Antibody Fv variants against an Enterococcus LysM domain protein

The target is a LysM domain protein from Enterococcus: MAKEKKASSKEENKKELSKTTQKTIHTVSEGETASEIATRYHMSLRKLLDLNELESSNQVTEGIRLLVE

The starting Fv, numbered sequentially along each chain (H: heavy, L: light, target residues unprefixed): VH: QVQLQQSGPRLVRPSQTLSLTCAISGDSSKARLVYWSWIRQSPSRGLEWLGRTSISRYGSNDYAVSVKSRITVNPDTSRNQFTLQLNSVTPEDTALYYCARFDFQTMALDIWGQGTLVTVSS VL: QSALTQPASVSGSPGQSITISCTGTSSDIGYYDFVSWYQQHPDKAPKVLLYEVSKRASGVSSRFSGSKSGNTASLTISGLQAEDQADYHCSSLDSNLRLVFGGGTKLTVL

Modelled complex:
């Protein structure tokens, strides 16, 4: 997974140092669900939806481009 | 339909901060993910993407490496606008500055402001 | 230097076809299929012509078409008309989700 990020204070916040900062674009395949995509990219479903300004997983349909981490 | 209107000073002295504002009007629905972007154009460099902001609560700003140490792009949702600040300018920052919308449905800059020619000189 | 390479100028006569190339790398044009083309008339802001390599923006004539092979994208304008005289810019979303542009191509209709 691509990583890019400057830890502001790695001694003080190990959690931020382990976090990937690389985002990519995922195009939703036919039949693919939001939960499957979230699992594939190691994200909670809530974070996936929030990152993309979506209110519910029903808005994740074939052909939509999602920002994933 | 969405329109972008730019404002800001047209002459900036070397070492000062260039500040521009882009006002967003028309349909302000949050029905889709967009980035609000700044691009500049000069004869020597052509079009150059400078950076973008997202109004999303979980979005983050990103900037071109060439200006990353000097640039800030800020959203102002209460006024439906976003701004560019470029610090410590030199005459090489003289350019025509555009704001533009990057739309995730097209993955392109589909709406552009009218442009602001900014001259950096003594 | 621009990140993407375009010819500085091209020319054609009314009714002919011309093609403008845009060459990058596997980290930009070759990474996604998010290549866009913009037309810019003098003293005007750029206007999107094509997105996703070959899709036309609303209201854009079918005389404009696009393609990509490897790290090179192309814009073809058929049935050239005088109003097509403008600057043409390619752009790509790169692997870091940043936009990069070509240096631009001035099209002259003779």
């Amino acid at each position: 997974m691509a990583k890019e990020k400057k830890a502001s204070s790695k001694e003080e916040n190990k959690k931020e140092l382990s976090k990937t900062t690389q985002k990519t674009i995922h195009t939703v395949s036919e039949g693919e669900t939001a939960s499957e995509i979230a699992t594939r990219y190691h994200m909670s479903l809530r974070k996936l939806l929030d990152l993309n300004e979506l209110e519910s997983s029903n808005q994740v349909t074939e052909g939509i481009r999602l920002l994933v981490e | 339909q969405v329109q972008l209107q730019q404002s800001g000073p047209r002459l900036v002295r070397p070492s000062q901060t260039l500040s521009l504002t882009c006002a967003i009007s028309g349909d302000s629905s949050k029905a889709r993910l967009v980035y609000w972007s700044w691009i500049r154009q000069s004869p020597s460099r052509g079009l150059e993407w400078l950076g973008r902001t997202s109004i999303s609560r979980y979005g983050s700003n990103d900037y071109a490496v060439s200006v990353k140490s000097r640039i800030t792009v800020n959203p102002d949702t209460s006024r439906n606008q976003f701004t560019l600040q470029l610090n410590s300018v030199t005459p090489e920052d003289t350019a025509l500055y555009y704001c533009a919308r990057f739309d995730f449905q097209t993955m392109a800059l589909d709406i552009w402001g009218q442009g602001t020619l900014v001259t950096v000189s003594s | 230097q621009s990140a993407l390479t375009q010819p500085a100028s091209v020319s054609g006569s009314p009714g002919q076809s011309i093609t403008i190339s845009c060459t990058g790398t596997s980290s930009d044009i070759g990474y996604y299929d998010f290549v866009s083309w913009y037309q810019q008339h003098p003293d005007k802001a750029p206007k999107v012509l094509l997105y996703e390599v070959s899709k036309r923006a609303s209201g854009v004539s079918s005389r404009f078409s696009g393609s990509k092979s490897g790290n090179t994208a192309s814009l073809t304008i058929s049935g050239l008309q005088a109003e097509d005289q403008a600057d043409y810019h390619c752009s790509s979303l790169d692997s870091n989700l940043r936009l990069v542009f070509g240096g631009g191509t001035k099209l002259t209709v003779l």

All structures and binding outcomes here are predicted by computation, and none is measured.

1. H:Tyr58 to Asn replaces a CDR-H2 ring that rests against the target's Asp50 and Leu51. Predicted binding is about the same, and the starting design remains the reference. Asn keeps the Leu51 contact and hydrogen-bonds to the backbone of both residues, which may compensate for the missing ring.

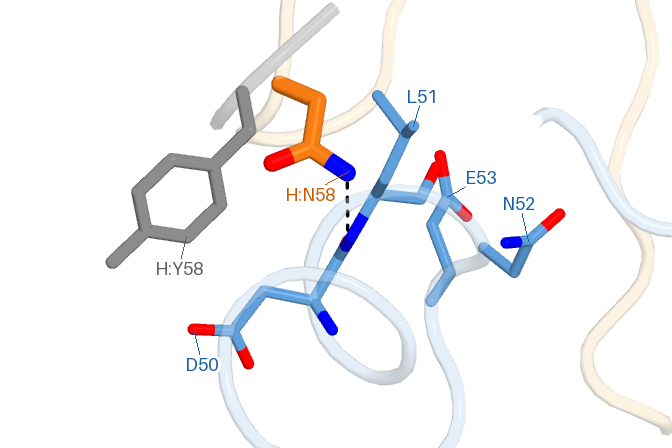
H:Tyr58 to Asn beside Asp50 and Leu51, with the old side chain gray, the new one orange and target residues blue. Dashes in these pictures mark polar contacts in a single prediction; the text counts only contacts that most of the models share.

2. L:Tyr32 to Trp enlarges a CDR-L1 residue that lies against Ile25 and hydrogen-bonds to its backbone. The variant is a better predicted binder and becomes the reference. Trp gives up the hydrogen bond but stays on Ile25. H:Phe104 now also reaches Arg65, Leu66 and Leu67, and L:Lys55 no longer sits near the like charge of Arg65. The larger ring probably seats the whole Fv more favorably.

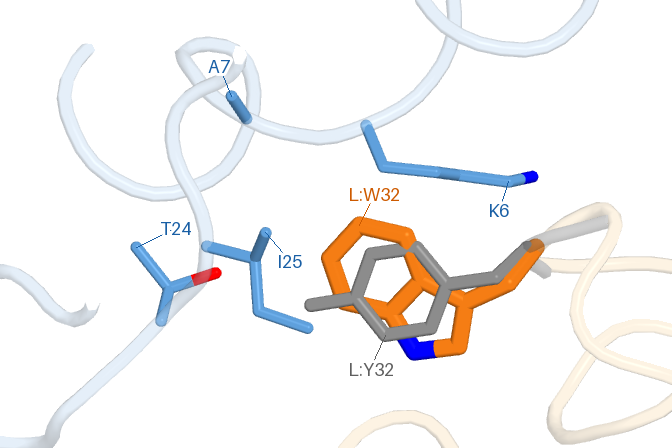
L:Tyr32 to Trp near Thr24 and Ile25, with the old binder laid onto the new pose.

3. H:Leu33 to Gln puts an amide in CDR-H1 where leucine meets Asn52, Glu53 and Leu67. The result is a predicted loss, so leucine stays. Gln hydrogen-bonds to Asn52 and the Arg65 backbone, but the pose shifts and H:Phe104 leaves Ile25, Arg65 and Leu66. The new bonds apparently cannot repay that packing.

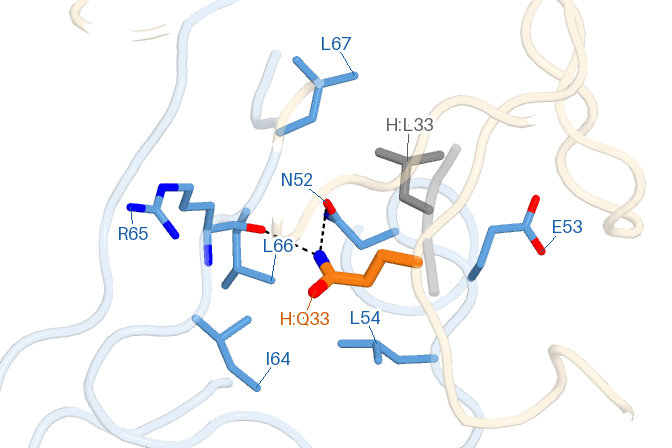
H:Leu33 to Gln among Asn52, Leu54, Arg65 and Leu67.

4. H:Tyr58 to Arg exchanges a ring that now touches Lys47, Asp50 and Leu51 for a positive charge. This poorer predicted binder is set aside. Arg forms a salt bridge with Asp50 but loses the other two neighbors, and L:Lys55 again approaches Arg65. Since Tyr and Asn both reach Leu51, that contact may matter more than charge pairing.

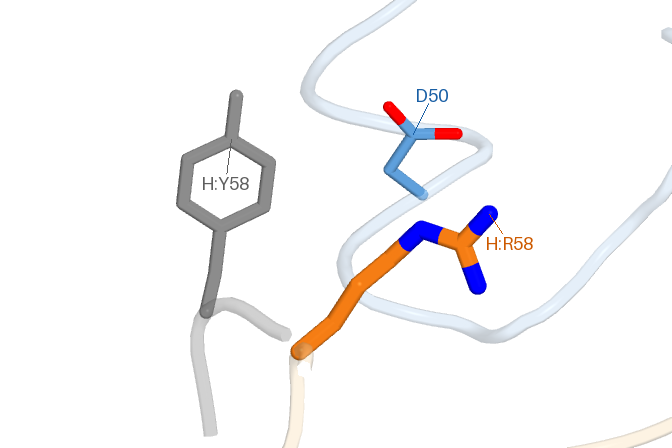
H:Tyr58 to Arg beside Asp50, with the old binder laid onto the new pose.

5. L:Gly30 to Lys comes with L:Phe34 to Ser. The glycine only grazes Lys6, whereas the phenylalanine covers Ile25 and Arg65. Predicted binding holds level, and neither change is kept. Lys skims Thr24, Ser has no lasting contact, and in a shifted pose L:Tyr31 replaces L:Trp32 on Ile25. This neighboring ring may make up the lost coverage.

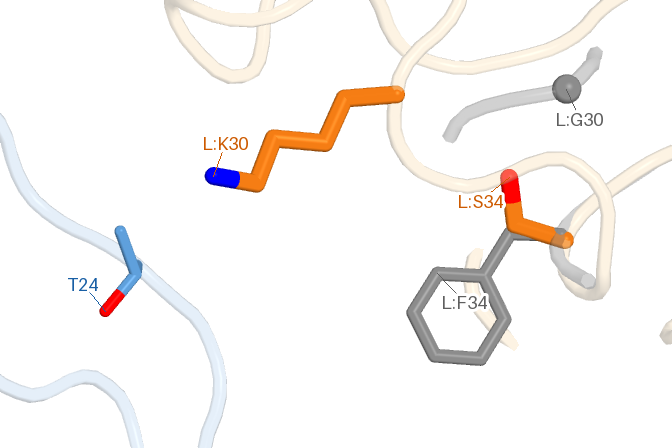
L:Gly30 to Lys and L:Phe34 to Ser with Thr24, the old binder laid onto the new pose.

6. L:Tyr31 to Asp is paired with L:Asp33 to Gln. The tyrosine touches Lys10 and hydrogen-bonds through its backbone to Lys6, while the old aspartate has no regular target partner. A large predicted loss follows, and both changes are dropped. The Fv cannot be placed reliably on the target. Removing the ring may contribute, but the two effects cannot be separated.

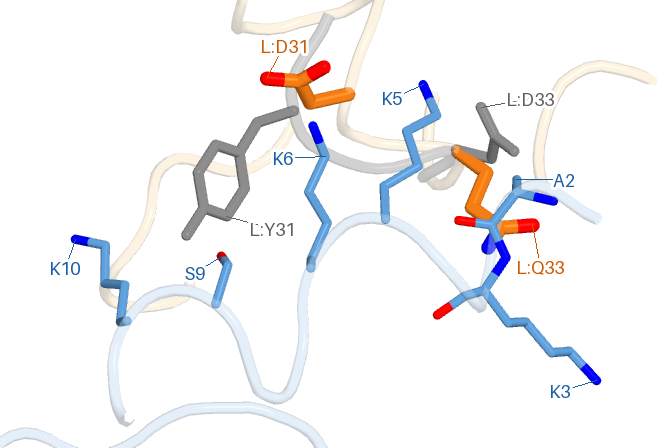
L:Tyr31 to Asp and L:Asp33 to Gln with Lys6 and Lys10, the variant laid onto the earlier pose.

7. H:Phe104 to Glu makes an acid of the CDR-H3 ring lying among Ile25, Arg65, Leu66 and Leu67. The variant is a far poorer predicted binder, and Phe is retained. No dependable binding geometry emerges. Burying a carboxylate in this mostly nonpolar patch probably costs more than pairing with Arg65 could return.

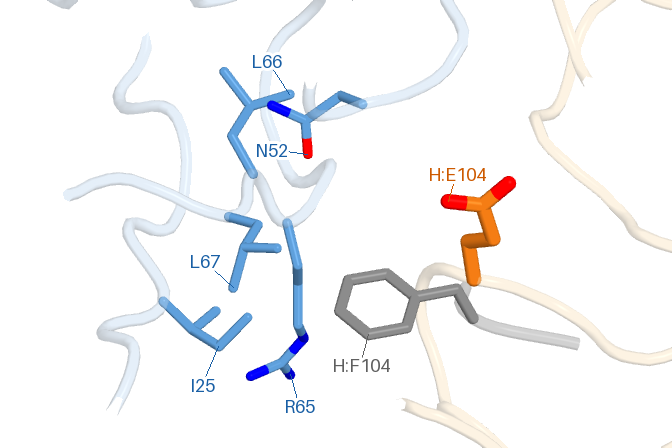
H:Phe104 to Glu with Ile25, Arg65, Leu66 and Leu67.

8. H:Ala31 to Leu accompanies H:Met107 to Leu. The alanine brushes Glu53, Leu54 and Gln59, and the methionine leans on Ile25 and Arg65. The prediction is essentially unchanged, so the reference stands. H:Leu31 just reaches Glu55, while H:Leu107 keeps both of methionine's partners, suggesting that a similar nonpolar side chain can serve there.

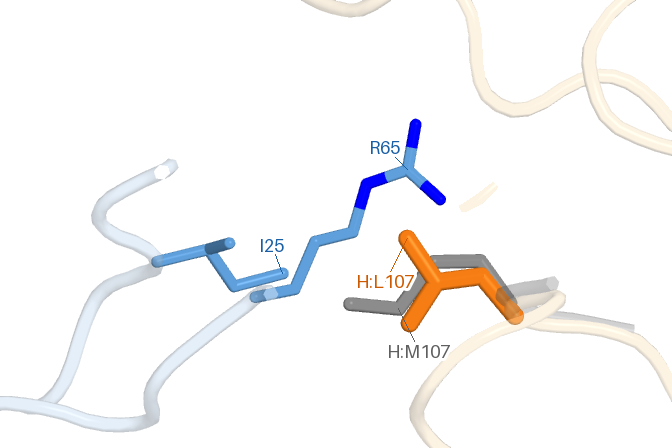
H:Met107 to Leu beside Ile25 and Arg65.

9. H:Arg32 to Pro alters a CDR-H1 residue in marginal contact with Glu53. It brings a predicted loss and is not adopted. Proline makes no persistent contact, and H:Tyr58 loses Lys47. With so little direct contact at stake, proline's restriction of the loop backbone is the likelier cause.

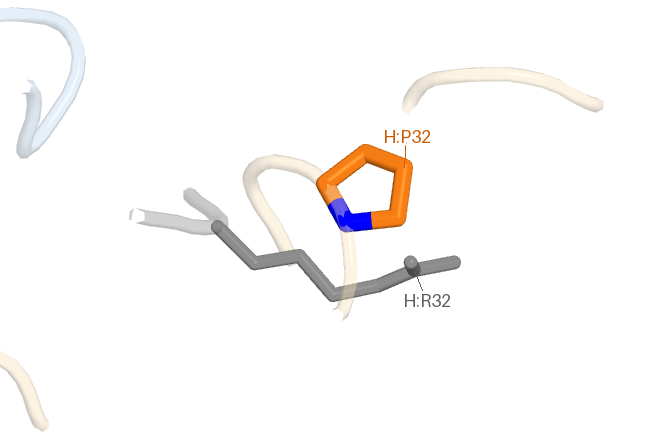
H:Arg32 to Pro, with no target residue close enough to draw.

10. L:Trp32 to Leu trades the ring on Ile25 for a smaller aliphatic group. This is a poorer predicted binder, so Trp remains. Leucine fails to hold the target, H:Phe104 and H:Gln105 lose their packing against Arg65, and L:Lys55 returns near that residue. As in variant 2, a broad ring here seems to support CDR-H3's contacts.

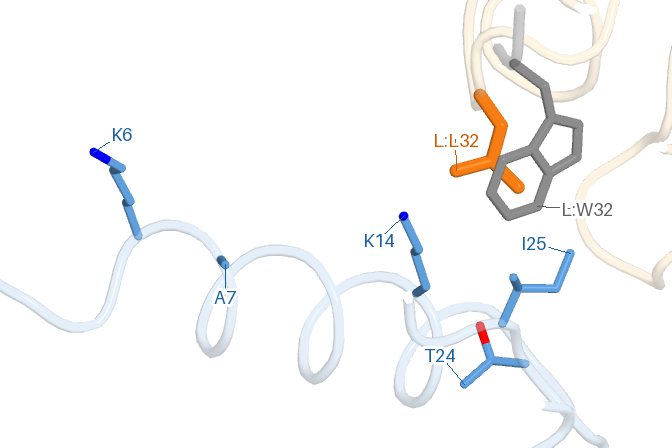
L:Trp32 to Leu near Thr24 and Ile25.

11. H:Ser54 to Arg lengthens a CDR-H2 residue that scarcely reaches Glu53. Neither gain nor loss is predicted, and serine stays. Arg forms a salt bridge with Glu53 and a hydrogen bond to the Leu51 backbone. Losses elsewhere may cancel these: H:Ser56 gives up its bond to the Asp50 backbone, H:Tyr58 leaves Lys47, and L:Leu97 leaves Thr24.

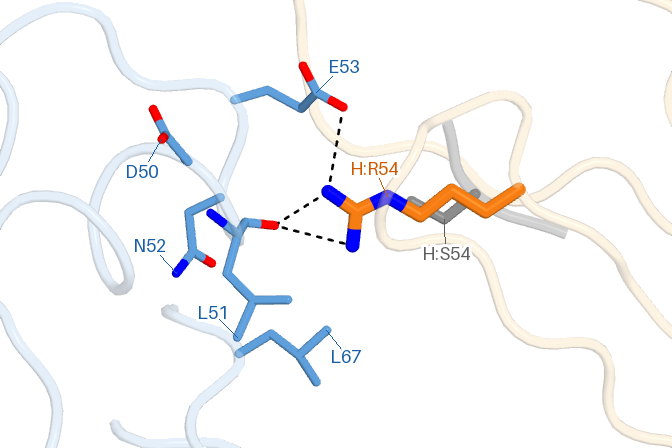
H:Ser54 to Arg beside Asp50, Leu51 and Glu53.

12. H:Leu33 to Ile moves the branch point of the side chain resting on Asn52, Glu53 and Leu67. A predicted loss leaves the reference in place. Ile meets Leu54 and Ile64 instead, in a different pose. Taken with the Gln variant, this suggests that the site depends on leucine's shape as well as its hydrophobicity.

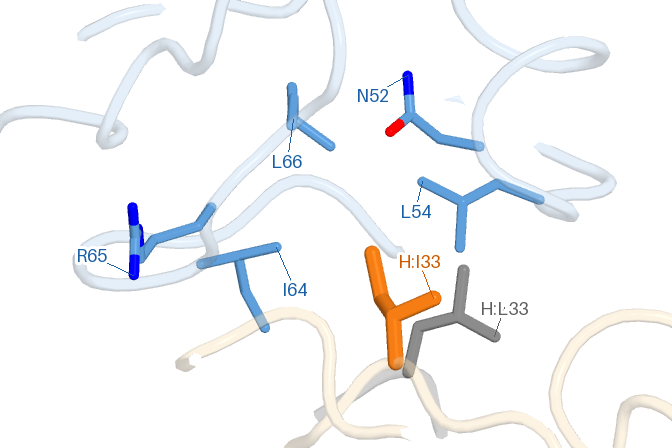
H:Leu33 to Ile near Leu54 and Ile64, with the old binder laid onto the new pose.

13. H:Arg57 to Gln neutralizes a CDR-H2 residue that pairs with Asp50 but also lies near Arg46. The variant is a comparable predicted binder and is not carried forward. Gln only brushes Asp50. An attraction and a repulsion disappear together, plausibly offsetting each other.

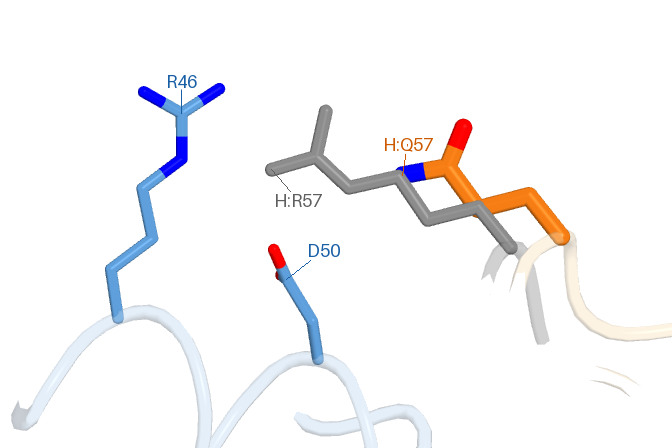
H:Arg57 to Gln with Arg46 and Asp50.

14. H:Tyr35 to Phe in CDR-H1 joins L:Asn96 to Thr in CDR-L3. The tyrosine lightly touches Leu67, and the asparagine has no stable target contact. Together they give a large predicted gain and a new reference. Phe still only grazes Leu67, as Thr does Gln22. These contacts do not explain the gain, and neither change can be credited alone.

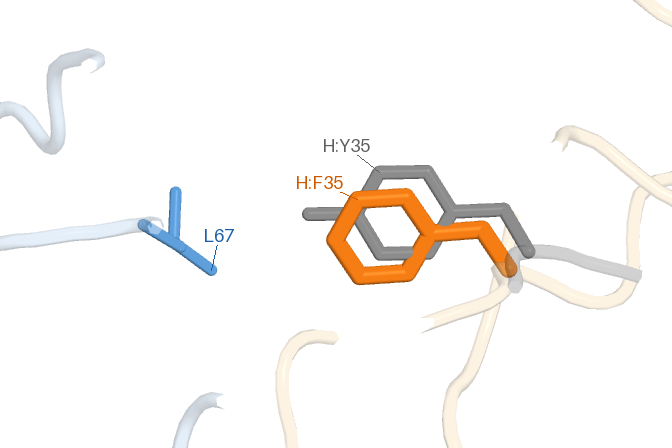
H:Tyr35 to Phe beside Leu67.

15. H:Ala31 to Lys is combined with L:Asp28 to Asn. The alanine borders Glu53, Leu54 and Gln59, while the aspartate holds no target residue. Predicted binding stays much as it was, and neither change is kept. Lys skims Leu54 and Gln59 and Asn remains unengaged, so both positions appear peripheral.

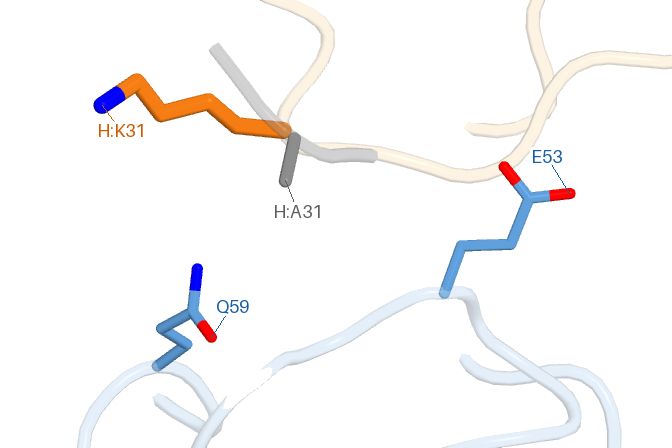
H:Ala31 to Lys near Glu53 and Gln59.

16. H:Arg32 to Gly removes a side chain from a position in faint contact with Asn52 and Glu53. The variant is a better predicted binder and takes over as the reference. Glycine only brushes those residues and Leu54. Given the predicted loss with proline, backbone freedom may help the loop settle neighboring H:Leu33 against the target.

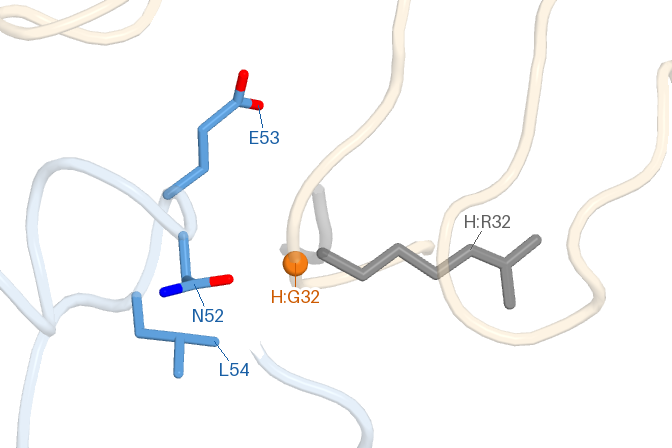
H:Arg32 to Gly near Asn52, Glu53 and Leu54.

Variant 16 is the best overall and a far better predicted binder than the start. It carries L:Tyr32 to Trp, H:Tyr35 to Phe, L:Asn96 to Thr and H:Arg32 to Gly.

Its sequence is: VH: QVQLQQSGPRLVRPSQTLSLTCAISGDSSKAGLVFWSWIRQSPSRGLEWLGRTSISRYGSNDYAVSVKSRITVNPDTSRNQFTLQLNSVTPEDTALYYCARFDFQTMALDIWGQGTLVTVSS VL: QSALTQPASVSGSPGQSITISCTGTSSDIGYWDFVSWYQQHPDKAPKVLLYEVSKRASGVSSRFSGSKSGNTASLTISGLQAEDQADYHCSSLDSTLRLVFGGGTKLTVL

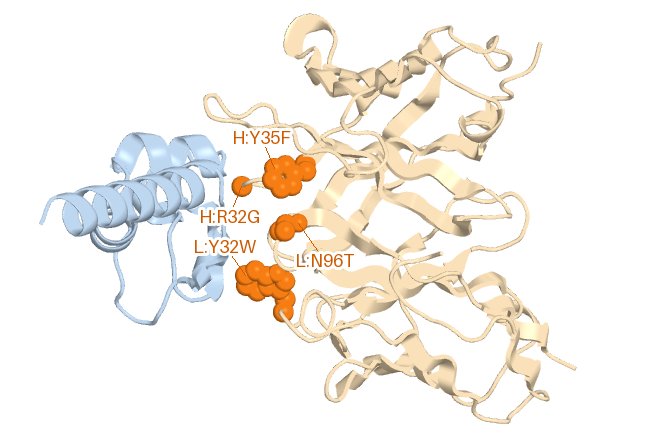
The final complex, with the target pale blue, the binder pale orange and side chains that differ from the start as orange spheres.

The predictions favor aromatic and nonpolar cover over the target's Ile25, Arg65, Leu66 and Leu67. H:Phe104 spans this patch, supported at Ile25 by L:Trp32, L:Phe34, L:Leu97 and Met or Leu at H:107. Arg65 also takes a salt bridge from L:Glu52 and hydrogen bonds from H:Gln105. At Asn52 and Glu53, the preference is for leucine at H:33, preceded by a flexible glycine. Around Asp50 and Leu51, CDR-H2 is more tolerant, accepting Tyr or Asn at H:58 and Arg or Gln at H:57. H:Phe35 and L:Thr96 are favored as a pair.

The predictions disfavor an acid at H:104, leucine at L:32, proline at H:32, Gln or Ile at H:33, arginine at H:58, and L:Asp31 combined with L:Gln33. Added salt bridges and hydrogen bonds bring no predicted gain where they displace existing packing.